A tryptophan at the very end of the target chain marks this binding site, lying beside a stretch of hydrophobic helix surface bordered by charged residues. The target is ribosomal RNA large subunit methyltransferase H from Veillonella, and the binder is an 85-residue miniprotein. Every structure and every effect on binding described here comes from computation, not from experiment.

Target sequence: MKFSIYCIGKLKEPYLREGVAEFVKRLQPYGGVTITELPESKLGDKPSPSDKQKALYDEGQRLLKYCNPQAFVVLLDVYGKQMSSEELAKRISELEVQGHSEMIFFIGGAFGVSEELRQRAQWKLSISPMTFTHQMVRLVLVEQLYRACKINRNEPYHW

Starting binder sequence: GKYFNLDSEEDREEAAKYFEEEFLKIGKELGVDLESYFKNDKKGKVFLTLAQWRMMQAVNQGATEEELDELFIQRIEDFKAELSN

Computed backbone of the complex, before any changes:
């Protein structure tokens, strides 16, 4: 399974950049992961509700350009389904058996995601019901994908 | 155990501090100097972040105090194994 992560904004903390890079490296033998960072919308100090809606729409349209019709699309959503690491690993294995070769994970920015992107997502996954920053979600996601790969191959994992 | 409302940044910061202190305490009891790694080592900072996330998730899912204690120990043992590689 090839993993693709599309997200808004850059990692601000050096340890987050290094942590994410470590798990990207560890994922290479298992099909790999690519991470694409899209620019954050610039809204100024006091955006109106319509300014926020336009920013979300524009962000959603940029993200939807990467939605290959053959890829399985997952949206990271606080209100999505929570899964254990074992459940996530099982779901990934089931998709491979069904003939999927790519999963796309979307992590929205500070304002959330557009309705169009929500409708395109085939899964809505919650890493935690807690409101983690979208940057911390990125680190947790790459670690959980690596853990799922180890589980599916019955290999020991020391993190 | 301590109840956390993890919906606000302040509550998450308080929970993160509590879990770091518990990791330090249990690490000391197991003979592991986690303080040096959390402050000075990039792998230690990554470990602390992921371990704090895992503990918060367990609390939110209703883990008992005994289950939390087992998770603290398991995370420390996993970190020790990582250092050996």
């Amino acid at each position: 399974m090839k993993f693709s992560i599309y997200c808004i904004g850059k990692l601000k903390e050096p340890y987050l950049r290094e942590g994410v890079a470590e798990f990207v490296k560890r994922l290479q033998p298992y099909g790999g992961v690519t991470i694409t960072e899209l620019p954050e919308s610039k809204l100024g100090d006091k955006p109106s509700p319509s300014d926020k809606q336009k920013a979300l729409y524009d962000e959603g349209q940029r993200l939807l350009k990467y939605c290959n019709p053959q890829a399985f699309v997952v949206l990271l959503d606080v209100y999505g389904k929570q899964m254990s690491s074992e459940e996530l690993a099982k779901r990934i294995s089931e998709l491979e058996v069904q003939g999927h070769s790519e999963m796309i994970f979307f992590i929205g920015g500070a304002f959330g995601v557009s309705e169009e992107l929500r409708q395109r997502a085939q899964w809505k996954l919650s890493i935690s019901p807690m409101t983690f920053t979208h940057q911390m979600v990125r680190l947790v996601l790459v670690e959980q994908l690596y853990r799922a790969c180890k589980i599916n191959r019955n290999e020991p994992y020391h993190w | 155990g301590k109840y956390f409302n993890l919906d606000s940044e302040e509550d998450r910061e308080e929970a993160a501090k509590y879990f770091e202190e518990e990791f330090l305490k249990i690490g000391k009891e197991l003979g592991v100097d986690l303080e040096s790694y959390f402050k000075n080592d990039k792998k230690g900072k990554v470990f602390l972040t992921l371990a704090q996330w895992r503990m918060m998730q367990a609390v939110n899912q209703g883990a008992t105090e005994e289950e939390l204690d087992e998770l603290f120990i398991q995370r420390i043992e996993d970190f020790k194994a990582e250092l050996s590689n």

The binder meets the target mainly through helix 3, while helix 4 reaches that terminal tryptophan, target W159. Each round makes one or more swaps in the best design so far, and they carry forward only if predicted binding improves.

## Round 1: R54I

The swap R54I is predicted to weaken binding. Binder R54, on helix 3, sits close to target R147, a pairing of like charges. Isoleucine removes that pairing but finds no lasting contact of its own. Packing also changes elsewhere: binder F47 gains target F23, for example, while binder M56 loses target M130. Removing the positive charge is apparently not enough, and R54 stays.

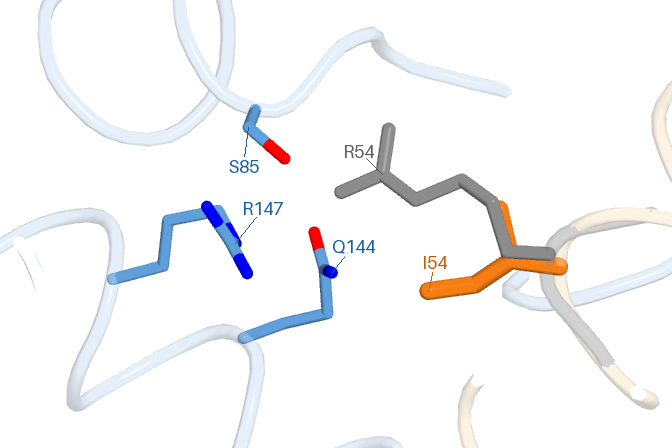
R54I near target S85, Q144 and R147, with the old side chain in gray, the new one in orange and target residues in blue. These views use one predicted model apiece and draw its polar contacts as dashes; a bond that most other predictions lack is treated as absent in the text.

## Round 2: L50E

With L50E, computed binding goes down sharply. Binder L50, in the middle of helix 3, rests against target F23, L139, V140 and E143. The variant has no reliable bound structure, so the cause must be inferred: glutamate would bury a charge among hydrophobic side chains and beside another acid. The swap is dropped.

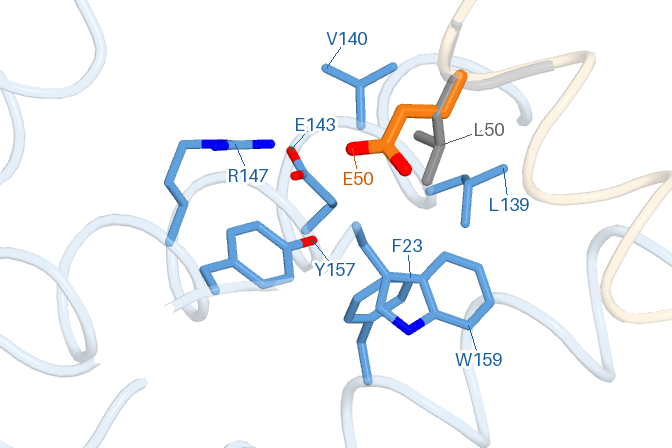
L50E laid onto the earlier design's pose, among target F23, L139, V140 and E143.

## Round 3: W53Q/E82I

W53Q/E82I is a much poorer predicted binder and is set aside. On helix 3, binder W53 spreads its ring across target I127, F132, V140 and Q144. On helix 4, binder E82 forms a salt bridge with target R26 and a hydrogen bond to target W159. Glutamine offers far less hydrophobic surface, and isoleucine can make neither polar interaction. The variant cannot be placed with confidence, and either loss could be responsible.

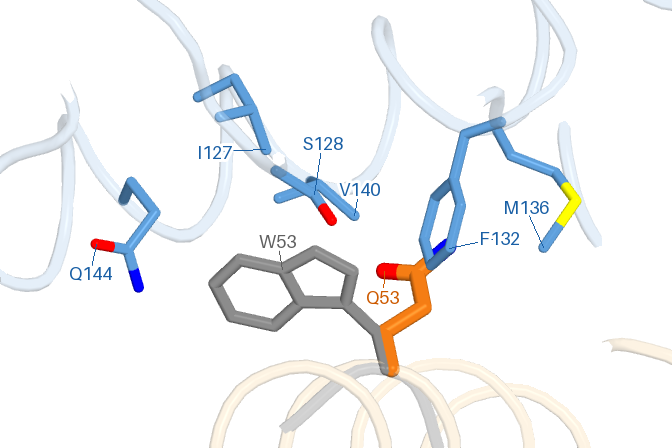
W53Q superimposed on the earlier design's pose, with target I127, F132, V140 and Q144.

## Round 4: K45T/R54Q

The modelled interaction gets far weaker with K45T/R54Q. Binder K45, on helix 3, lies against target Y15, which a short threonine may struggle to reach. Glutamine at binder position 54 removes the like charge near target R147, yet any benefit is outweighed. No dependable pose emerges to help separate the two effects, and neither swap is kept.

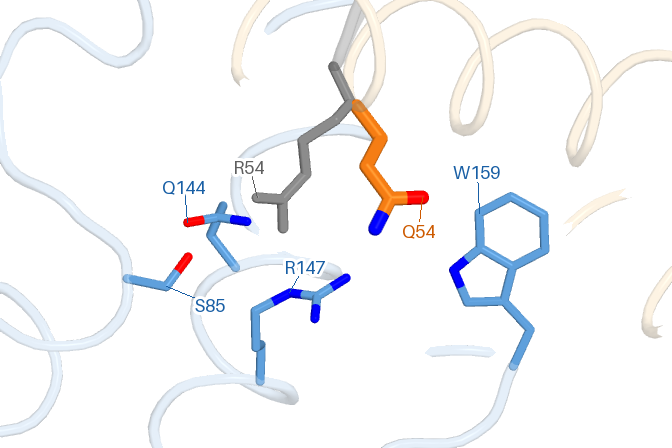
R54Q beside target S85, Q144, R147 and W159.

## Round 5: L50F

L50F is predicted to weaken binding greatly. Phenylalanine preserves the hydrophobic character of binder L50, but the variant has no convincing bound arrangement. The space between target F23, L139, V140 and E143 probably fits a branched leucine better than a larger, flat ring. Shape seems to matter here as well as polarity, and leucine remains.

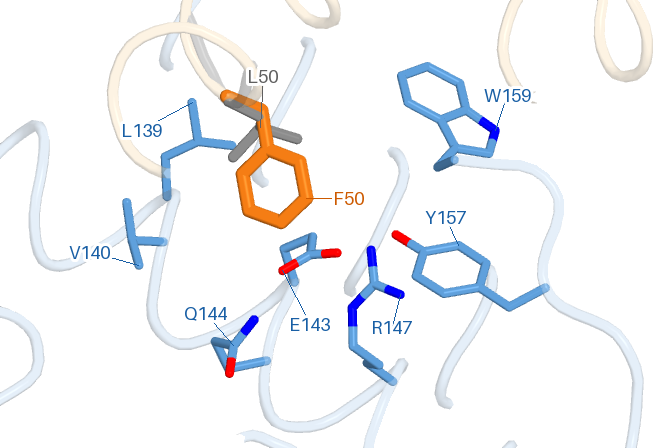
L50F laid onto the earlier design's pose, near target L139, V140, E143 and W159.

## Round 6: W53N

Computed binding falls steeply with W53N, and the swap is discarded. A small, polar asparagine is unlikely to cover the surface of target I127, F132 and V140 as tryptophan does, although the pose is too uncertain to show new contacts. Unlike round 3, this round isolates binder position 53: replacing its ring is enough for a large predicted loss.

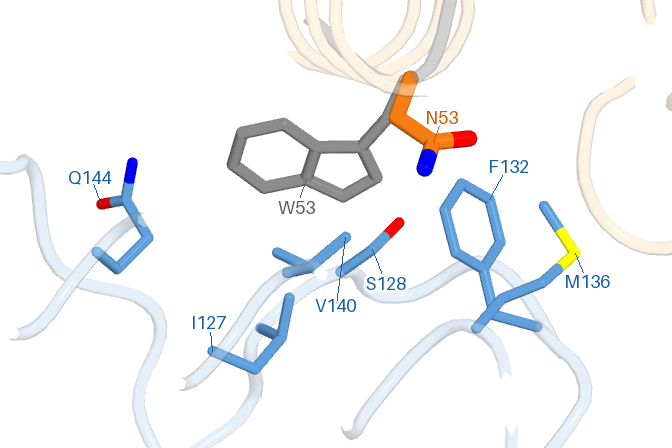
W53N overlaid on the earlier design's pose, with target I127, F132, V140 and Q144.

## Round 7: R54D

R54D is a better predicted binder. Where binder R54 faces target R147 with a like charge, D54 forms a salt bridge. Comparison with isoleucine in round 1 suggests that the gain comes from supplying an opposite charge, beyond simply removing repulsion.

The binder also shifts on the target. Binder K42 reaches target P14, binder Q57 hydrogen-bonds to the backbone of target M83, and binder N60 hydrogen-bonds to target Q82. Some packing with target G19, H158 and W159 is lost. These changes may contribute to the net result, and the R54D variant becomes the best design so far.

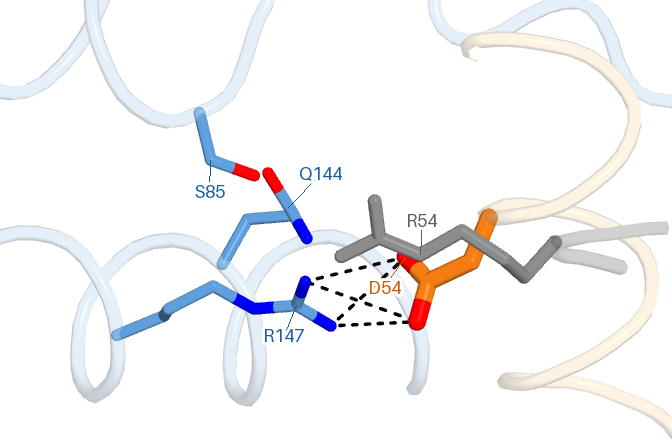
R54D with target S85, Q144 and R147.

## Round 8: R12M/F47H

Adding R12M/F47H makes the modelled interaction much weaker. Binder position 12, on helix 1, touches target M130 both before and after, and binder position 47, on helix 3, likewise keeps target W159. Farther away, binder K42 loses its packing with target P14 and Y15. The contacts do not readily explain so large a drop or assign it to one swap. Both are dropped.

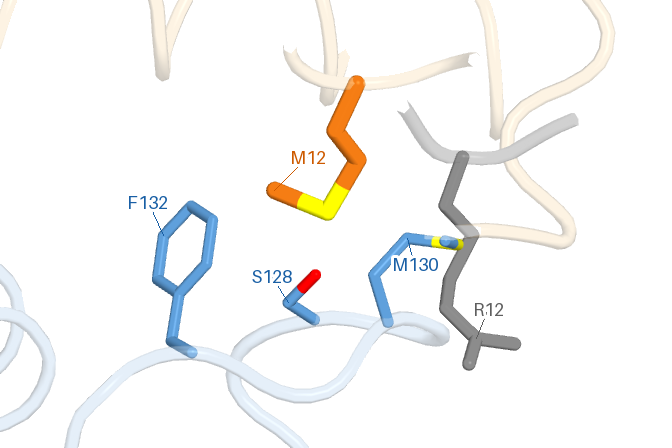
R12M beside target S128, M130 and F132.

## Round 9: T49I

With T49I, computed binding goes down. Binder T49, on helix 3, contacts target F132 and L139; isoleucine keeps these and adds target Y15 and M136. New contacts also appear near the binder's N-terminus. However, binder L50 loses target L139, and binder Q57 loses its hydrogen bond to target M83. The larger side chain may gain local packing at the expense of the fit along the helix, so T49 is retained.

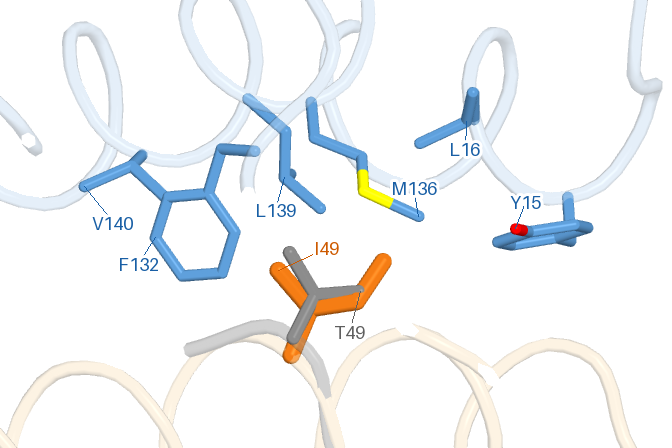
T49I among target Y15, F132, M136 and L139.

## Round 10: R12A/V46K

R12A/V46K is a far poorer predicted binder and goes no further. Alanine trims away the binder side chain that meets target M130. On helix 3, lysine puts a long, charged group where the compact binder V46 nestles against target Y15 and L139. Either change could be costly, and there is no trustworthy pose to distinguish them.

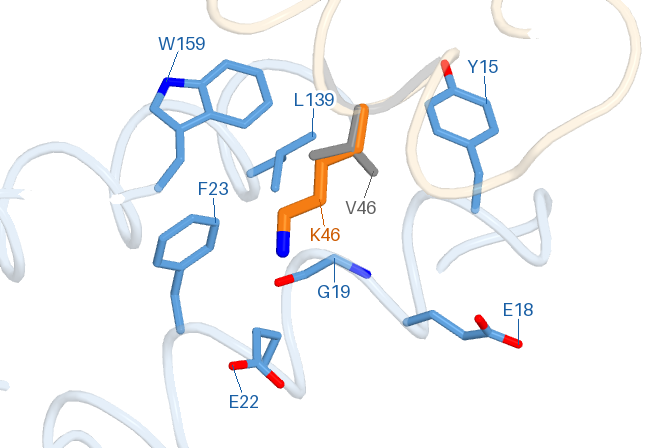
V46K laid onto the earlier design's pose, near target Y15, G19, F23 and L139.

## Round 11: W53N

W53N, now made in the design carrying D54, is again predicted to weaken binding severely. Binder W53 still covers target I127, F132 and V140 in the shifted pose, and with asparagine the binder's placement becomes uncertain. The neighboring salt bridge apparently cannot make up for the missing ring, so tryptophan stays.

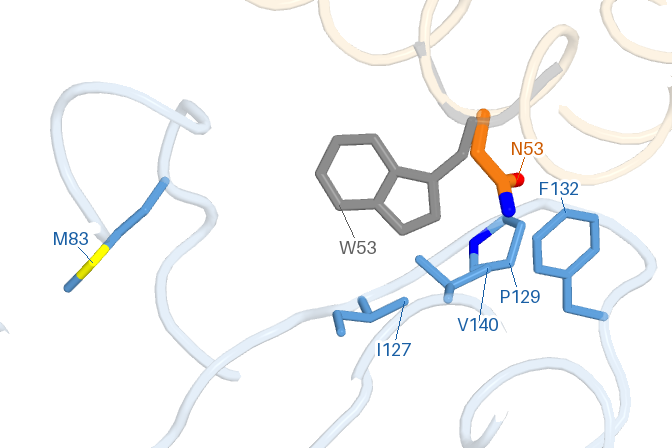
W53N superimposed on the earlier design's pose, with target M83, I127, P129, F132 and V140.

## Round 12: L50R/W53Y

The modelled interaction weakens greatly with L50R/W53Y. Arginine brings length and charge to the largely hydrophobic surroundings of binder L50, which now include target W159. Tyrosine keeps binder position 53 aromatic, but has a smaller ring system and a polar hydroxyl. The pair gives no reliable pose and is rejected, leaving open whether tyrosine alone would be tolerated.

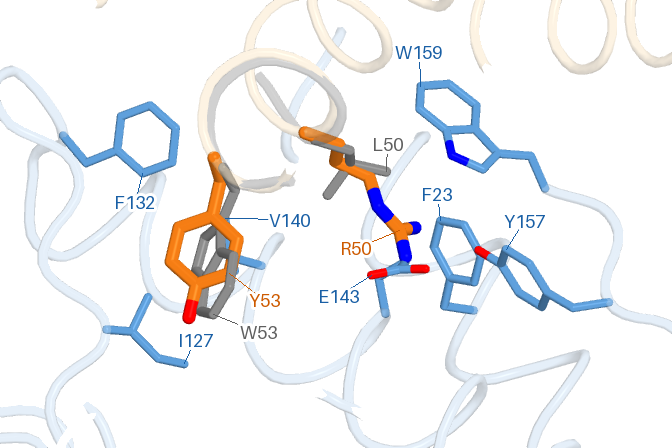
L50R/W53Y overlaid on the earlier design's pose, among target F23, I127, F132, V140 and E143.

## Round 13: L50Y/A51V

L50Y/A51V sends computed binding far down, and neither swap is kept. Binder A51 only grazes target W159, and valine adds a branched side chain that is less suited to a helix. Tyrosine at binder position 50 may crowd the surface around target L139 and V140. That reading agrees with round 5, but the pose is uncertain and valine may share the responsibility.

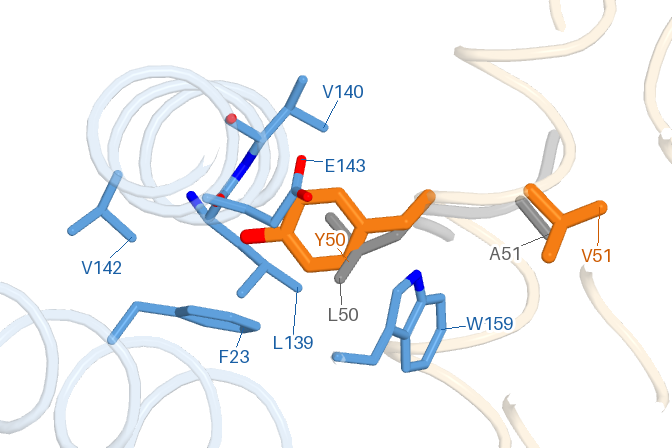
L50Y/A51V laid onto the earlier design's pose, with target F23, L139, V140, E143 and W159.

## Round 14: A16M/K42N

A16M/K42N is predicted to strengthen binding greatly. On helix 1, binder A16 scarcely reaches target T131, whereas the longer methionine packs against target F132. On helix 3, binder N42 trades the lysine's salt bridge with target E18 for a hydrogen bond, keeping target Y15 and giving up target P14.

Elsewhere, binder E9 and W53 gain hydrogen bonds to the backbone of target T131 and I127, respectively, and binder V46 regains target G19. Fuller burial of target F132 and a closer fit beside target E18 are both plausible causes, but neither swap is tested alone. Both join D54 in the best design so far.

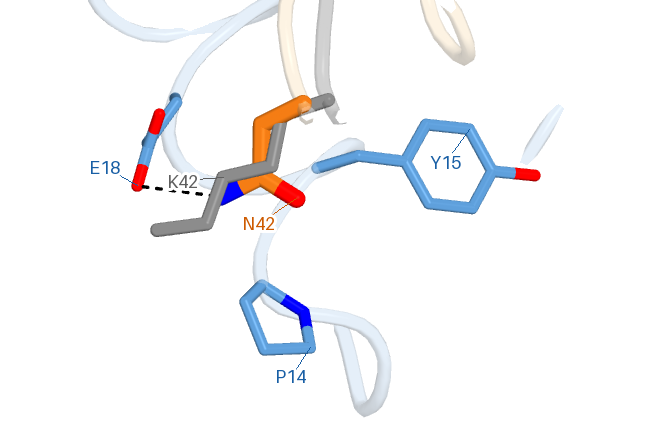
K42N beside target P14, Y15 and E18.

## Round 15: A51L

A51L is a much poorer predicted binder. Binder A51 now sits against target W159, yet the larger leucine holds no consistent target contact. Binder E9, over on helix 1, also loses its contacts with target M130 and T131. Extra bulk at position 51 may disturb how the binder's helices sit on the target, and alanine is kept.

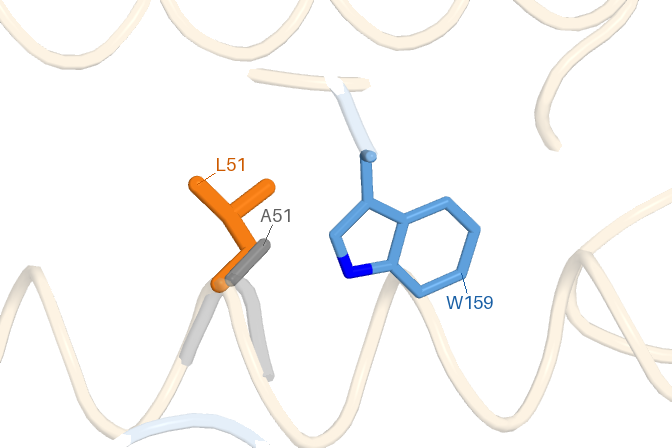
A51L with target W159.

## Round 16: N42S/Q61E

Computed binding is essentially unchanged by N42S/Q61E. Serine at binder position 42 packs less against target E18 but preserves the hydrogen bond to it, along with the contact with target Y15. Binder position 61 only brushes target S84 as either glutamine or glutamate. The similar contacts probably account for the similar result, and the pair is not carried forward.

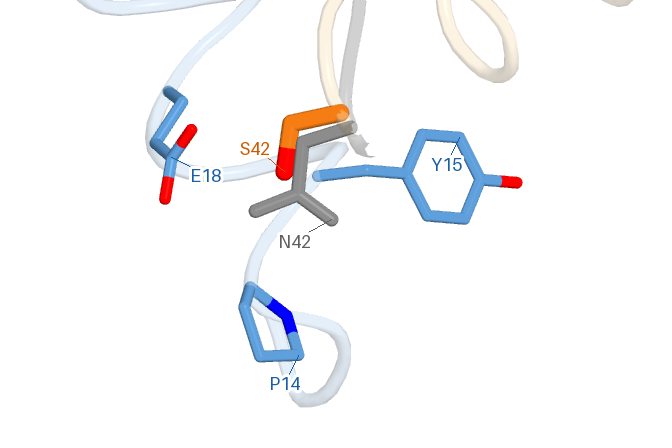
N42S near target P14, Y15 and E18.

## The resulting design

The best design overall comes from round 14 and carries A16M/K42N/R54D. It is a far better predicted binder than the starting design, and its interface is modelled with confidence.

Final binder sequence: GKYFNLDSEEDREEAMKYFEEEFLKIGKELGVDLESYFKNDNKGKVFLTLAQWDMMQAVNQGATEEELDELFIQRIEDFKAELSN

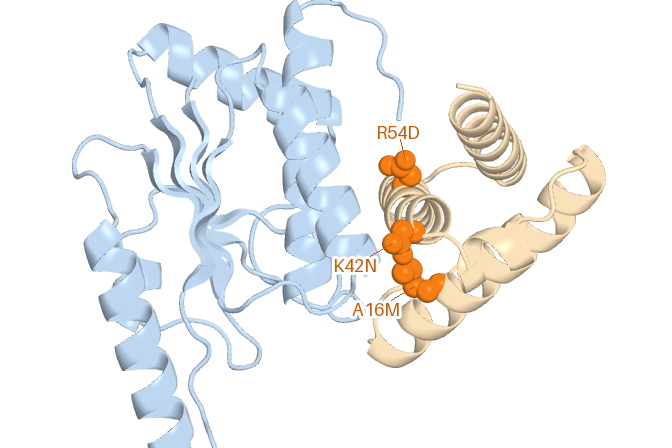
The whole final complex, with the target in pale blue, the binder in pale orange and the side chains of A16M/K42N/R54D as orange spheres.

The predictions favor a hydrophobic core on binder helix 3: leucine at 50 against target F23, L139 and V140, and tryptophan at 53 across target I127, F132 and V140. Beside this core they favor aspartate at binder position 54, opposite target R147. Methionine at binder position 16, reaching target F132, is favored together with asparagine at 42, hydrogen-bonded to target E18; serine appears to serve at 42 as well.

On the binder, the predictions argue against a charge or an aromatic ring at 50, a small polar residue at 53, and isoleucine or a positive charge at 54. They also favor keeping the flanking residues compact, with threonine at 49, alanine at 51 and, less certainly, valine at 46. At 49 and 51, the larger hydrophobic side chains tried lower predicted binding, even when they touch more of the target.